The target is a BolA family transcriptional regulator from Gammaproteobacteria.

Target sequence: MDPQQIEAILNDNLPLSFVKADGDGSHFQVIAVGDCFDGVSRIKKQKMIYGPLQEHISSGALHALTIKTFTEAQWQKDKKLMFPDLG

Starting binder: MSKFERILEELKKLVKEAIEFTKEHLPNMPTKDLRKEIKEAVKKIKTPKQMVKAMILLLILIDVSIMALPESEQGRLKKIKKRVMELAAENA

This is the structural model for those sequences.
């Protein structure tokens, strides 16, 4: 599967303001941004991302997955340092 | 032994290893309910979908544990994570 498929799945299932997936077809890193993560435990945030992707893990389409979640406030602090050309 | 039964047996070993590691190295991290959920999910496994559900719960425990550990202590959990993902692909 490709990064755009992961992004579409997450956008369809979570009220995100931003999502970016990057990977090589089987190894993916995901950044998910949204206030749906505000006040939410770390365990629950991981559950929120893994849930919509479960069928793709069970099919073997995802081989490796790294997940980073941000609230909008946290993202505004970090995006200029990590992604300066998203401007 | 079937492929399903072999994968289940290996998953049980990985669950035990990850839970013991987390309890030993992160005794103050609030994972008790998640560890209980993992154990209950493993007991209920009868289908490949249930297997993946248990694997995902284990992956969540591993991810939050890695986030709580200094990099020098993450290696064992990273190896377990890699093996869980390999088993998920074999289970497909």
């Amino acid at each position: 599967m490709d990064p755009q498929q992961i992004e579409a799945i997450l956008n369809d299932n979570l009220p995100l303001s931003f999502v970016k997936a990057d990977g090589d077809g089987s190894h993916f890193q995901v950044i998910a941004v949204g206030d749906c993560f505000d006040g939410v435990s770390r365990i629950k945030k991981q559950k929120m991302i893994y849930g919509p992707l479960q069928e793709h893990i069970s099919s073997g389409a995802l081989h490796a997955l790294t997940i980073k979640t941000f609230t909008e406030a946290q993202w505004q602090k970090d995006k200029k340092l990590m992604f300066p050309d998203l401007g | 032994m079937s492929k399903f039964e072999r994968i289940l047996e290996e998953l049980k070993k990985l669950v035990k290893e990850a839970i013991e590691f987390t309890k030993e190295h992160l005794p103050n991290m609030p994972t008790k309910d998640l560890r209980k959920e993992i154990k209950e999910a493993v007991k209920k496994i009868k289908t490949p979908k249930q297997m993946v559900k248990a694997m995902i719960l284990l992956l969540i425990l591993i991810d939050v544990s890695i986030m709580a550990l200094p990099e020098s202590e993450q290696g064992r959990l990273k190896k377990i994570k890699k093996r869980v993902m390999e088993l998920a692909a074999e289970n497909a």

All structures and binding effects here are computed rather than measured, so they could be mistaken.

The first step makes two changes to the binder, A68G in helix 3 and A89R in helix 4. A68 has no steady contact, and A89 only grazes target G60 and H63. The predicted verdict is beneficial. G68 brushes target R42, while R89 lies against target G60 and H63, so its longer reach is a plausible contributor. This pair is kept, giving the template for the next step.

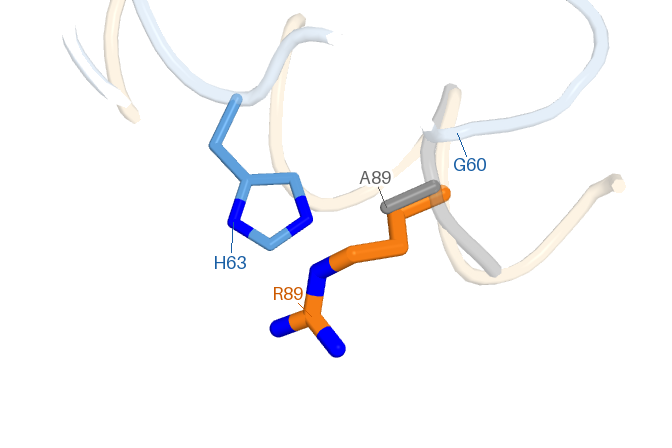
A89R beside target G60 and H63, with the old side chain gray, the new one orange and target residues blue. The close-ups each come from a single predicted structure, whose polar contacts are dashed; a bond that most other predictions lack is treated as absent in the text.

Next come I60L, D63G, K81I and A92R. I60 sits against target I43, Q46, K47 and Y50, D63 hydrogen-bonds to target Q46 and Y50, K81 bonds to the target's L65 backbone, and A92 meets target S59. The variant loses much of its predicted affinity. It has no reliable placement, perhaps because glycine and isoleucine cannot make those side-chain hydrogen bonds.

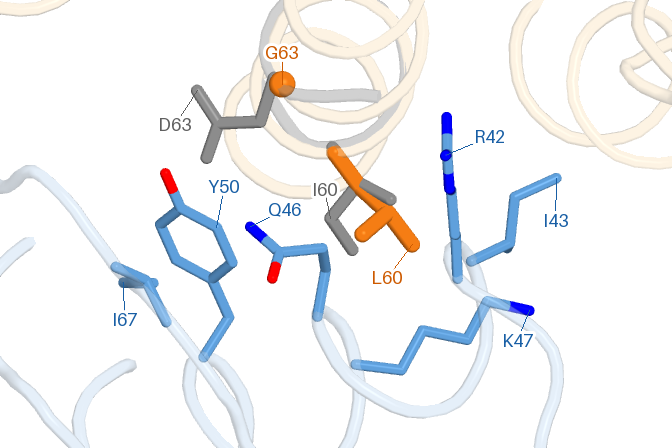
I60L and D63G overlaid on the template's pose, near target I43, Q46, K47 and Y50.

Step 3 tries K49Y, M85L, R89Y and A92S. K49 skims target E55, M85 and R89 share target H63, R89 also covers target G60, and A92 meets target S59. Flagging this set as probably far looser than the template. Y89 keeps target G60 but loses H63, and binder M67 leaves target Q46, though these small shifts hardly explain such a drop.

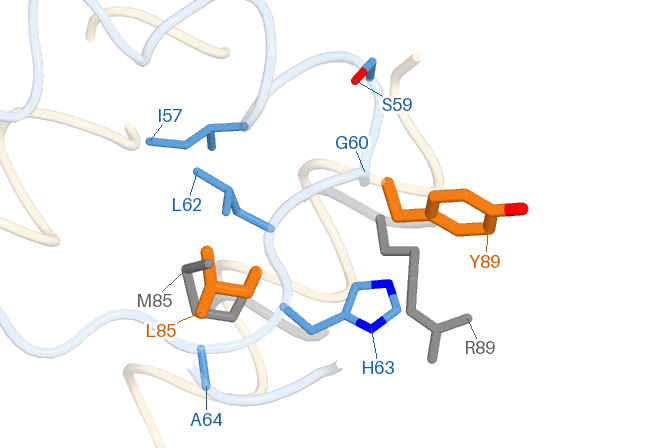
M85L and R89Y beside target I57, G60, H63 and A64.

Step 4 combines K49Q, K53R, V64K and R89Q. The lysines graze target E55 and Q54, V64 rests on target R42 and I43, and R89 on target G60 and H63. Following these changes, the binder is expected to bind much more weakly. No dependable pose emerges. One suspect is K64, which brings positive charge toward target R42.

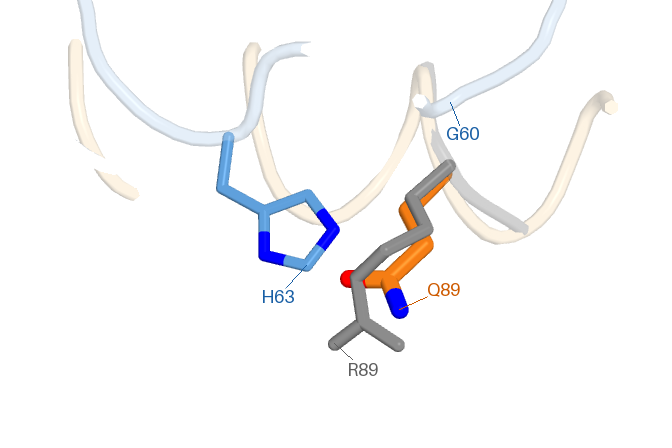
R89Q overlaid on the template's pose, near target G60 and H63.

Step 5 brings L59F, M67E, G68D and M85F. L59 touches target Y50, M67 lies along target R42 and Q46, G68 brushes that arginine, and M85 touches target H63. The computed verdict is beneficial. E67 and D68 both form salt bridges with target R42, F59 adds target I57, and F85 spreads across target I57 and L62 through L65. Binder V52 also reaches target I57, and binder K81 bonds to target Y50. Charge pairing and fuller hydrophobic burial could both contribute, and all four changes enter the template.

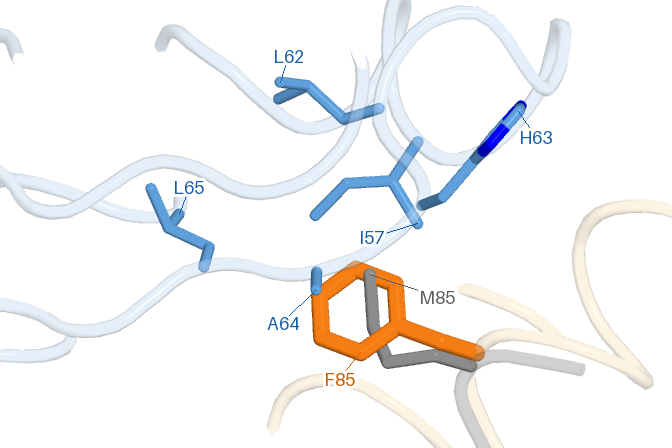
M85F among target I57, L62, H63, A64 and L65.

Then come I56P, I60V, R89Q and A92L. I56 covers target Y50, Q54 and I57, I60 spans target I43, Q46, K47 and Y50, R89 meets target G60 and H63, and A92 target S59. Predicted affinity falls sharply. The other three positions keep their partners, but P56 retains only target Y50. Proline within helix 3 may also distort the main binding helix.

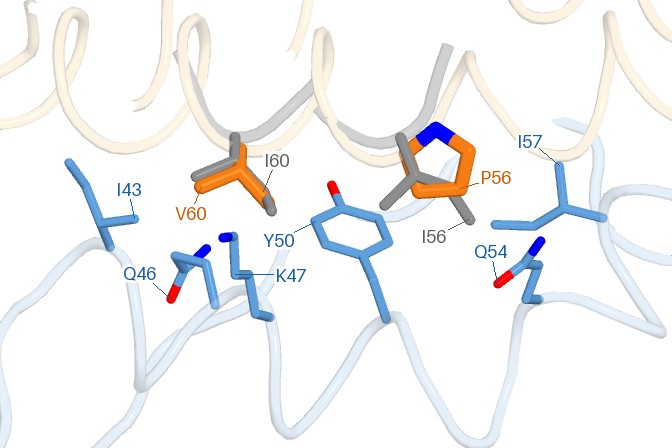
I60V and I56P facing target I43, Q46, K47, Y50, Q54 and I57.

Step 7 pairs F59N with F85W. Both phenylalanines touch target I57, with F59 also on target Y50 and F85 on target L62 through L65. I'd flag this pair as probably looser than the template. N59 hydrogen-bonds to target Y50 but gives up I57, and W85 trades target L62 and L65 for Y50. Binder D63 and K81 lose their bonds to that tyrosine, and D63 its bond to target Q46, so the new bond seems a poor exchange.

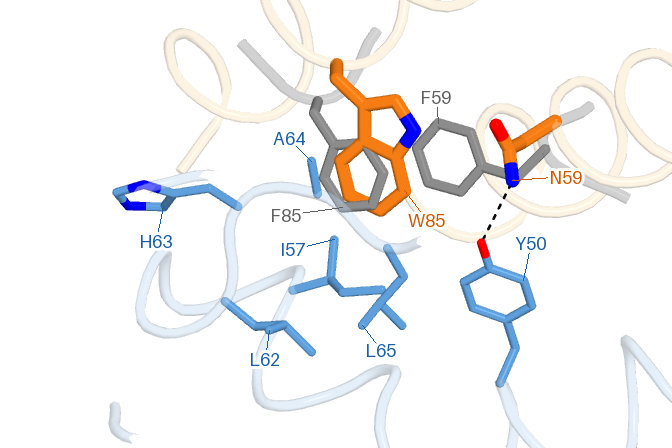
F85W and F59N around target Y50, I57 and L62 through L65.

Step 8 makes L34H, P48K, K49E and I60V. L34, in helix 2, touches target I43, P48 has no steady partner, K49 skims target Q54, and I60 spans target I43, Q46, K47 and Y50. With these changes, the binder is predicted to bind more strongly, and all four join the template. Their contacts stay the same, although binder D63 now also nestles against target Q46. That says little about the cause, but it suggests valine at 60 was not the main problem in step 6.

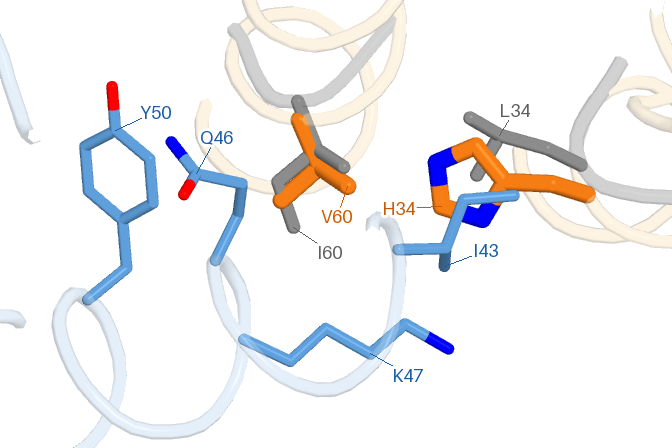
I60V and L34H beside target I43, Q46, K47 and Y50.

Step 9 tries P30L, E37R, E49P and D63N. P30 and E49 lightly touch target I43 and Q54, E37 forms a salt bridge with target K47, and D63 bonds to target Q46 and Y50. The modelled verdict is strongly detrimental. The complex cannot be placed reliably. Charge reversal opposite target K47, a proline in helix 3 and neutralizing D63 are all possible causes.

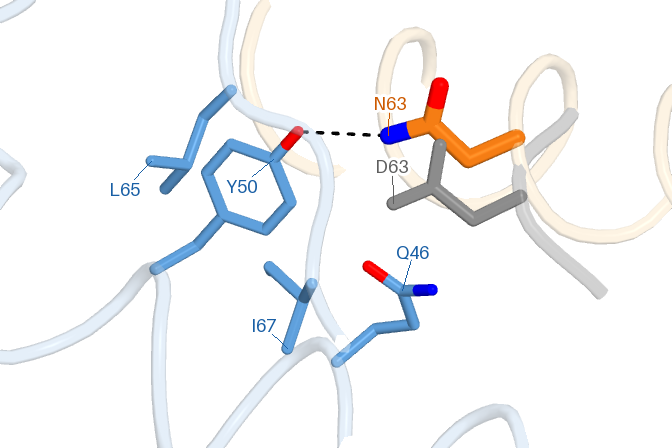
D63N near target Q46, Y50, L65 and I67.

Next are D63T and V64W, replacing the hydrogen-bond partner of target Q46 and Y50 and the valine against target R42 and I43. The variant loses a great deal of predicted affinity. Its pose is unresolved. Threonine may be too short to keep both bonds, and tryptophan too bulky for the valine's spot.

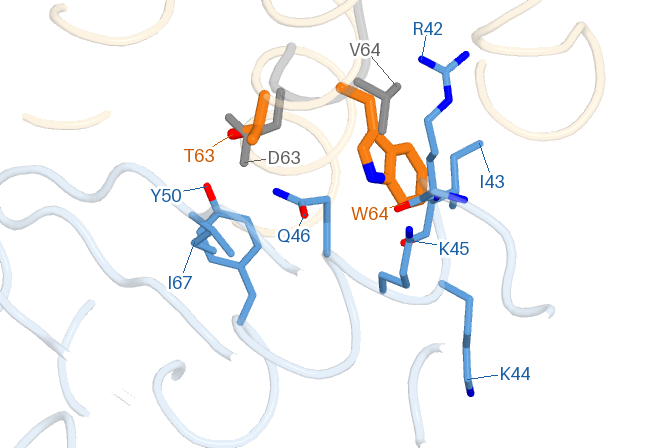
V64W and D63T overlaid on the template's pose, near target R42, I43, Q46 and Y50.

Step 11 combines E37K, E49I, V52I and D63E. E37 pairs with target K47, E49 grazes target Q54, V52 sits on target I57 and S58, and D63 holds target Q46 and Y50. Flagging these as probably much looser than the template. Again there is no trustworthy pose. E63 keeps the charge but may overreach, while K37 could repel target K47.

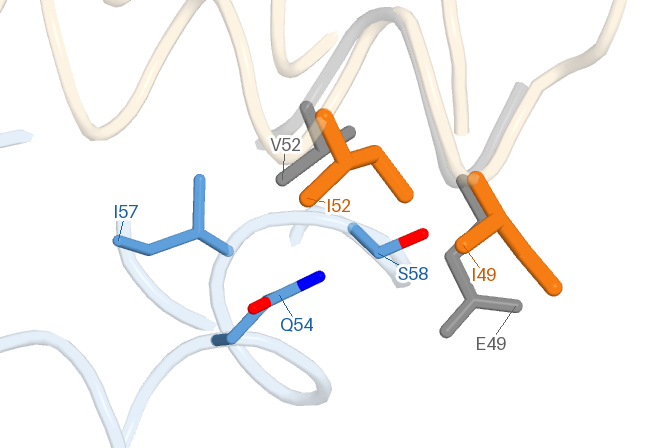
V52I and E49I overlaid on the template's pose, near target Q54, I57 and S58.

Step 12 makes V52L, I56H, K81W and A92T. V52 and I56 together cover target Y50, Q54, I57 and S58, K81 bonds to target Y50 and the L65 backbone, and A92 meets target S59. Binding is expected to be far weaker afterwards. With no settled pose, I can only suspect the polar ring at 56 and the loss of lysine's hydrogen bonds.

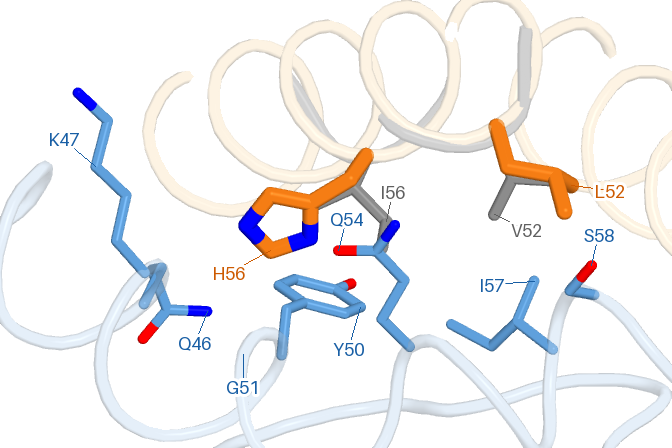
I56H and V52L overlaid on the template's pose, near target Y50, Q54, I57 and S58.

Step 13 brings K53P, I56Q, F59Y and V64L. K53 leans on target Q54, I56 on target Y50, Q54 and I57, F59 on target Y50 and I57, and V64 on target R42 and I43. The predicted verdict is heavily detrimental. Q56 and L64 gain hydrogen bonds to target Q54 and R42 respectively, and Y59 keeps its partners. However, P53 loses contact, and binder positions 52 and 56 both leave target I57. The added bonds apparently cannot offset lost packing and a helical proline.

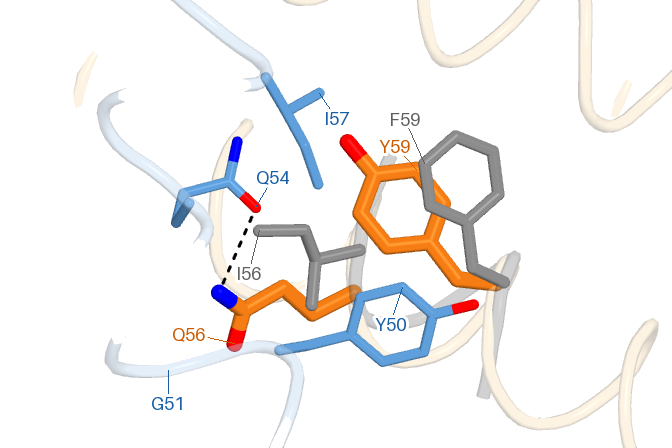
I56Q and F59Y beside target Y50, Q54 and I57.

Then come H34Q, F59I, F85M and R89Q. H34 touches target I43, F59 target Y50 and I57, F85 target I57 and L62 through A64, and R89 target G60 and H63. Computed affinity drops steeply. Q34 keeps its partner, but I59 loses target I57, M85 loses target L62 and Q89 loses target H63. The smaller side chains probably cover this patch less well.

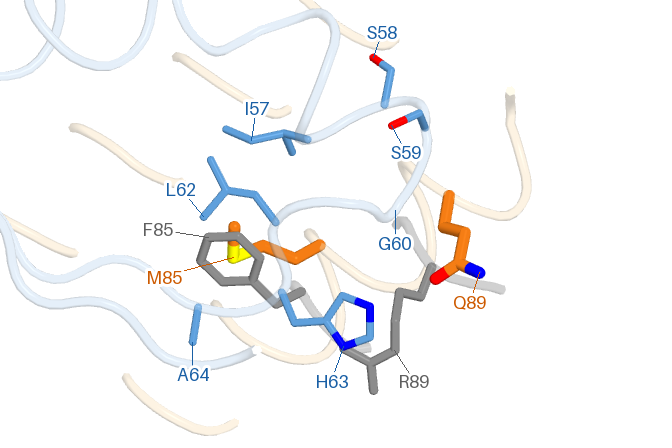
F85M and R89Q facing target I57, G60, L62, H63 and A64.

Step 15 tries I56V, K81F, F85S and R89N. I56 and F85 flank target I57, K81 bonds to target Y50 and L65, and F85 and R89 share target H63. This one gets flagged as probably far looser than the template. N89 bonds to target H63, but V56 keeps only target Y50, and F81 and S85 make just glancing contact. Losing both burial and hydrogen bonds is the likely cost.

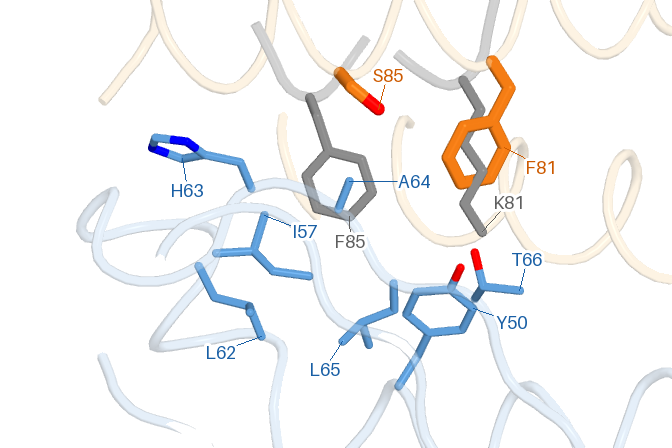
F85S and K81F near target Y50, I57 and L62 through L65.

Step 16 makes K53F, F59Y, F85L and A88S. K53 touches target Q54, F59 target Y50 and I57, F85 target I57 and L62 through A64, and A88 skims target I57 and S58. The resulting binder is predicted to bind much more weakly. F53 stays on target Q54, but Y59 merely grazes target Y50, L85 only brushes target H27, and S88 has no steady partner. Binder D63 also loses target Q46, suggesting a broadly loosened interface.

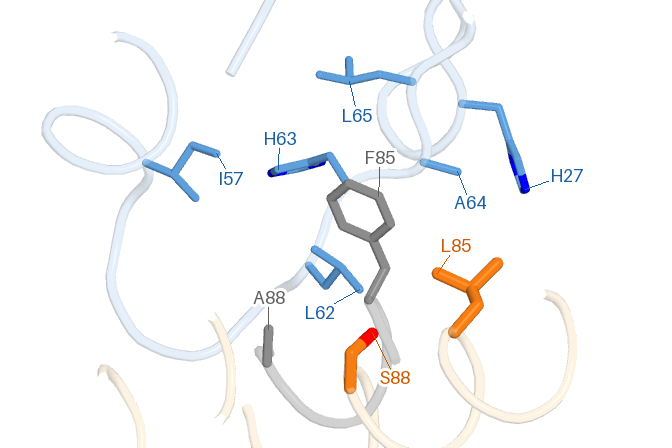
F85L and A88S with target H27, I57 and L62 through L65.

Step 17 combines M29L, F59W, E67P and D68S. M29 grazes target R42, E67 and D68 form salt bridges with it, and F59 rests on target Y50 and I57. The computed verdict is very detrimental. Both bridges vanish, leaving a hydrogen bond from S68, which likely explains part of the loss. W59 keeps its partners, but binder F85 leaves target I57 and binder K81 loses its bond to target Y50, possibly through crowding.

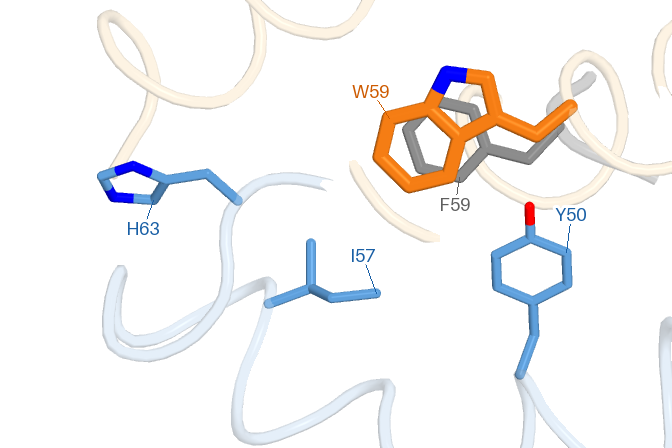
F59W beside target Y50, I57 and H63.

Step 18 brings H34Y, E49K, F59H and D68A. H34 touches target I43, E49 skims target Q54, F59 covers target Y50 and I57, and D68 pairs with target R42. The variant gives up much of its predicted affinity. Y34 adds target K47, but H59 loses target I57 and A68 cannot form the salt bridge. Those losses plausibly outweigh the extra contact.

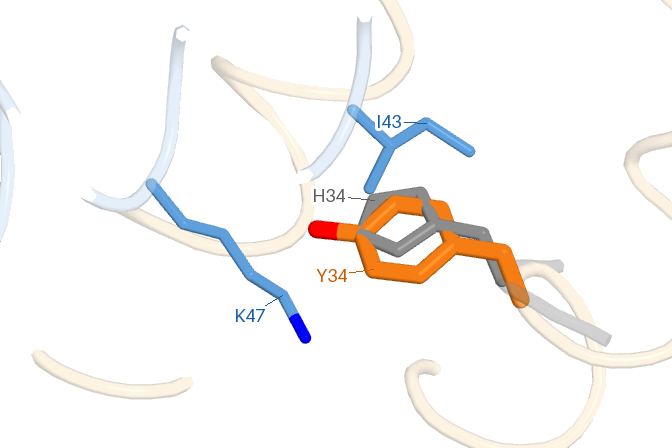
H34Y next to target I43 and K47.

The best design overall is the template from step 8, carrying L34H, P48K, K49E, L59F, I60V, M67E, A68D, M85F and A89R. It is predicted to bind far better than the start, with a confidently modelled interface.

Final binder: MSKFERILEELKKLVKEAIEFTKEHLPNMPTKDHRKEIKEAVKKIKTKEQMVKAMILLFVLIDVSIEDLPESEQGRLKKIKKRVFELARENA

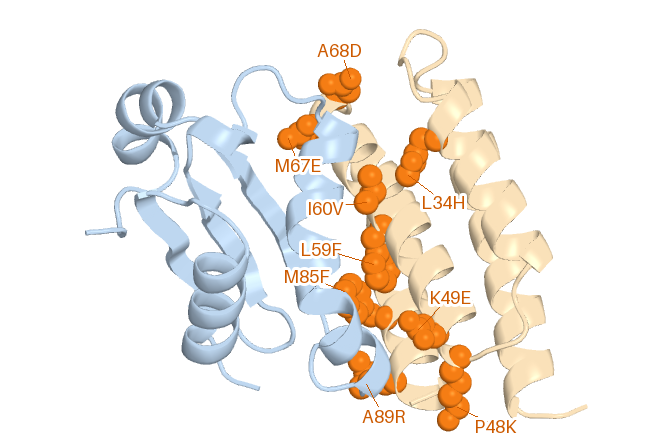
The whole final complex, with the target pale blue, the binder pale orange and side chains that differ from the start as orange spheres.

Since every step bundles changes, preferences at single positions are inferences. The predictions favor a hydrophobic center, with binder V52, I56, F59 and F85 surrounding target I57, and compact V60 and V64 against target I43. Phenylalanine looks best suited to 59 and 85.

Around that center, they favor binder D63 bonding to target Q46 and Y50, K81 bonding to target Y50 and the L65 backbone, and R89 reaching target G60 and H63. The target's basic residues appear to want acids, with binder E67 and D68 at R42 and binder E37 at K47.

The predictions argue against replacing binder D63, since all four variants doing so lack a reliable pose. They also disfavor new prolines in helix 3, positive charge at binder 37 or 64, and small or polar substitutes at 56, 59 and 85, even when these add a hydrogen bond.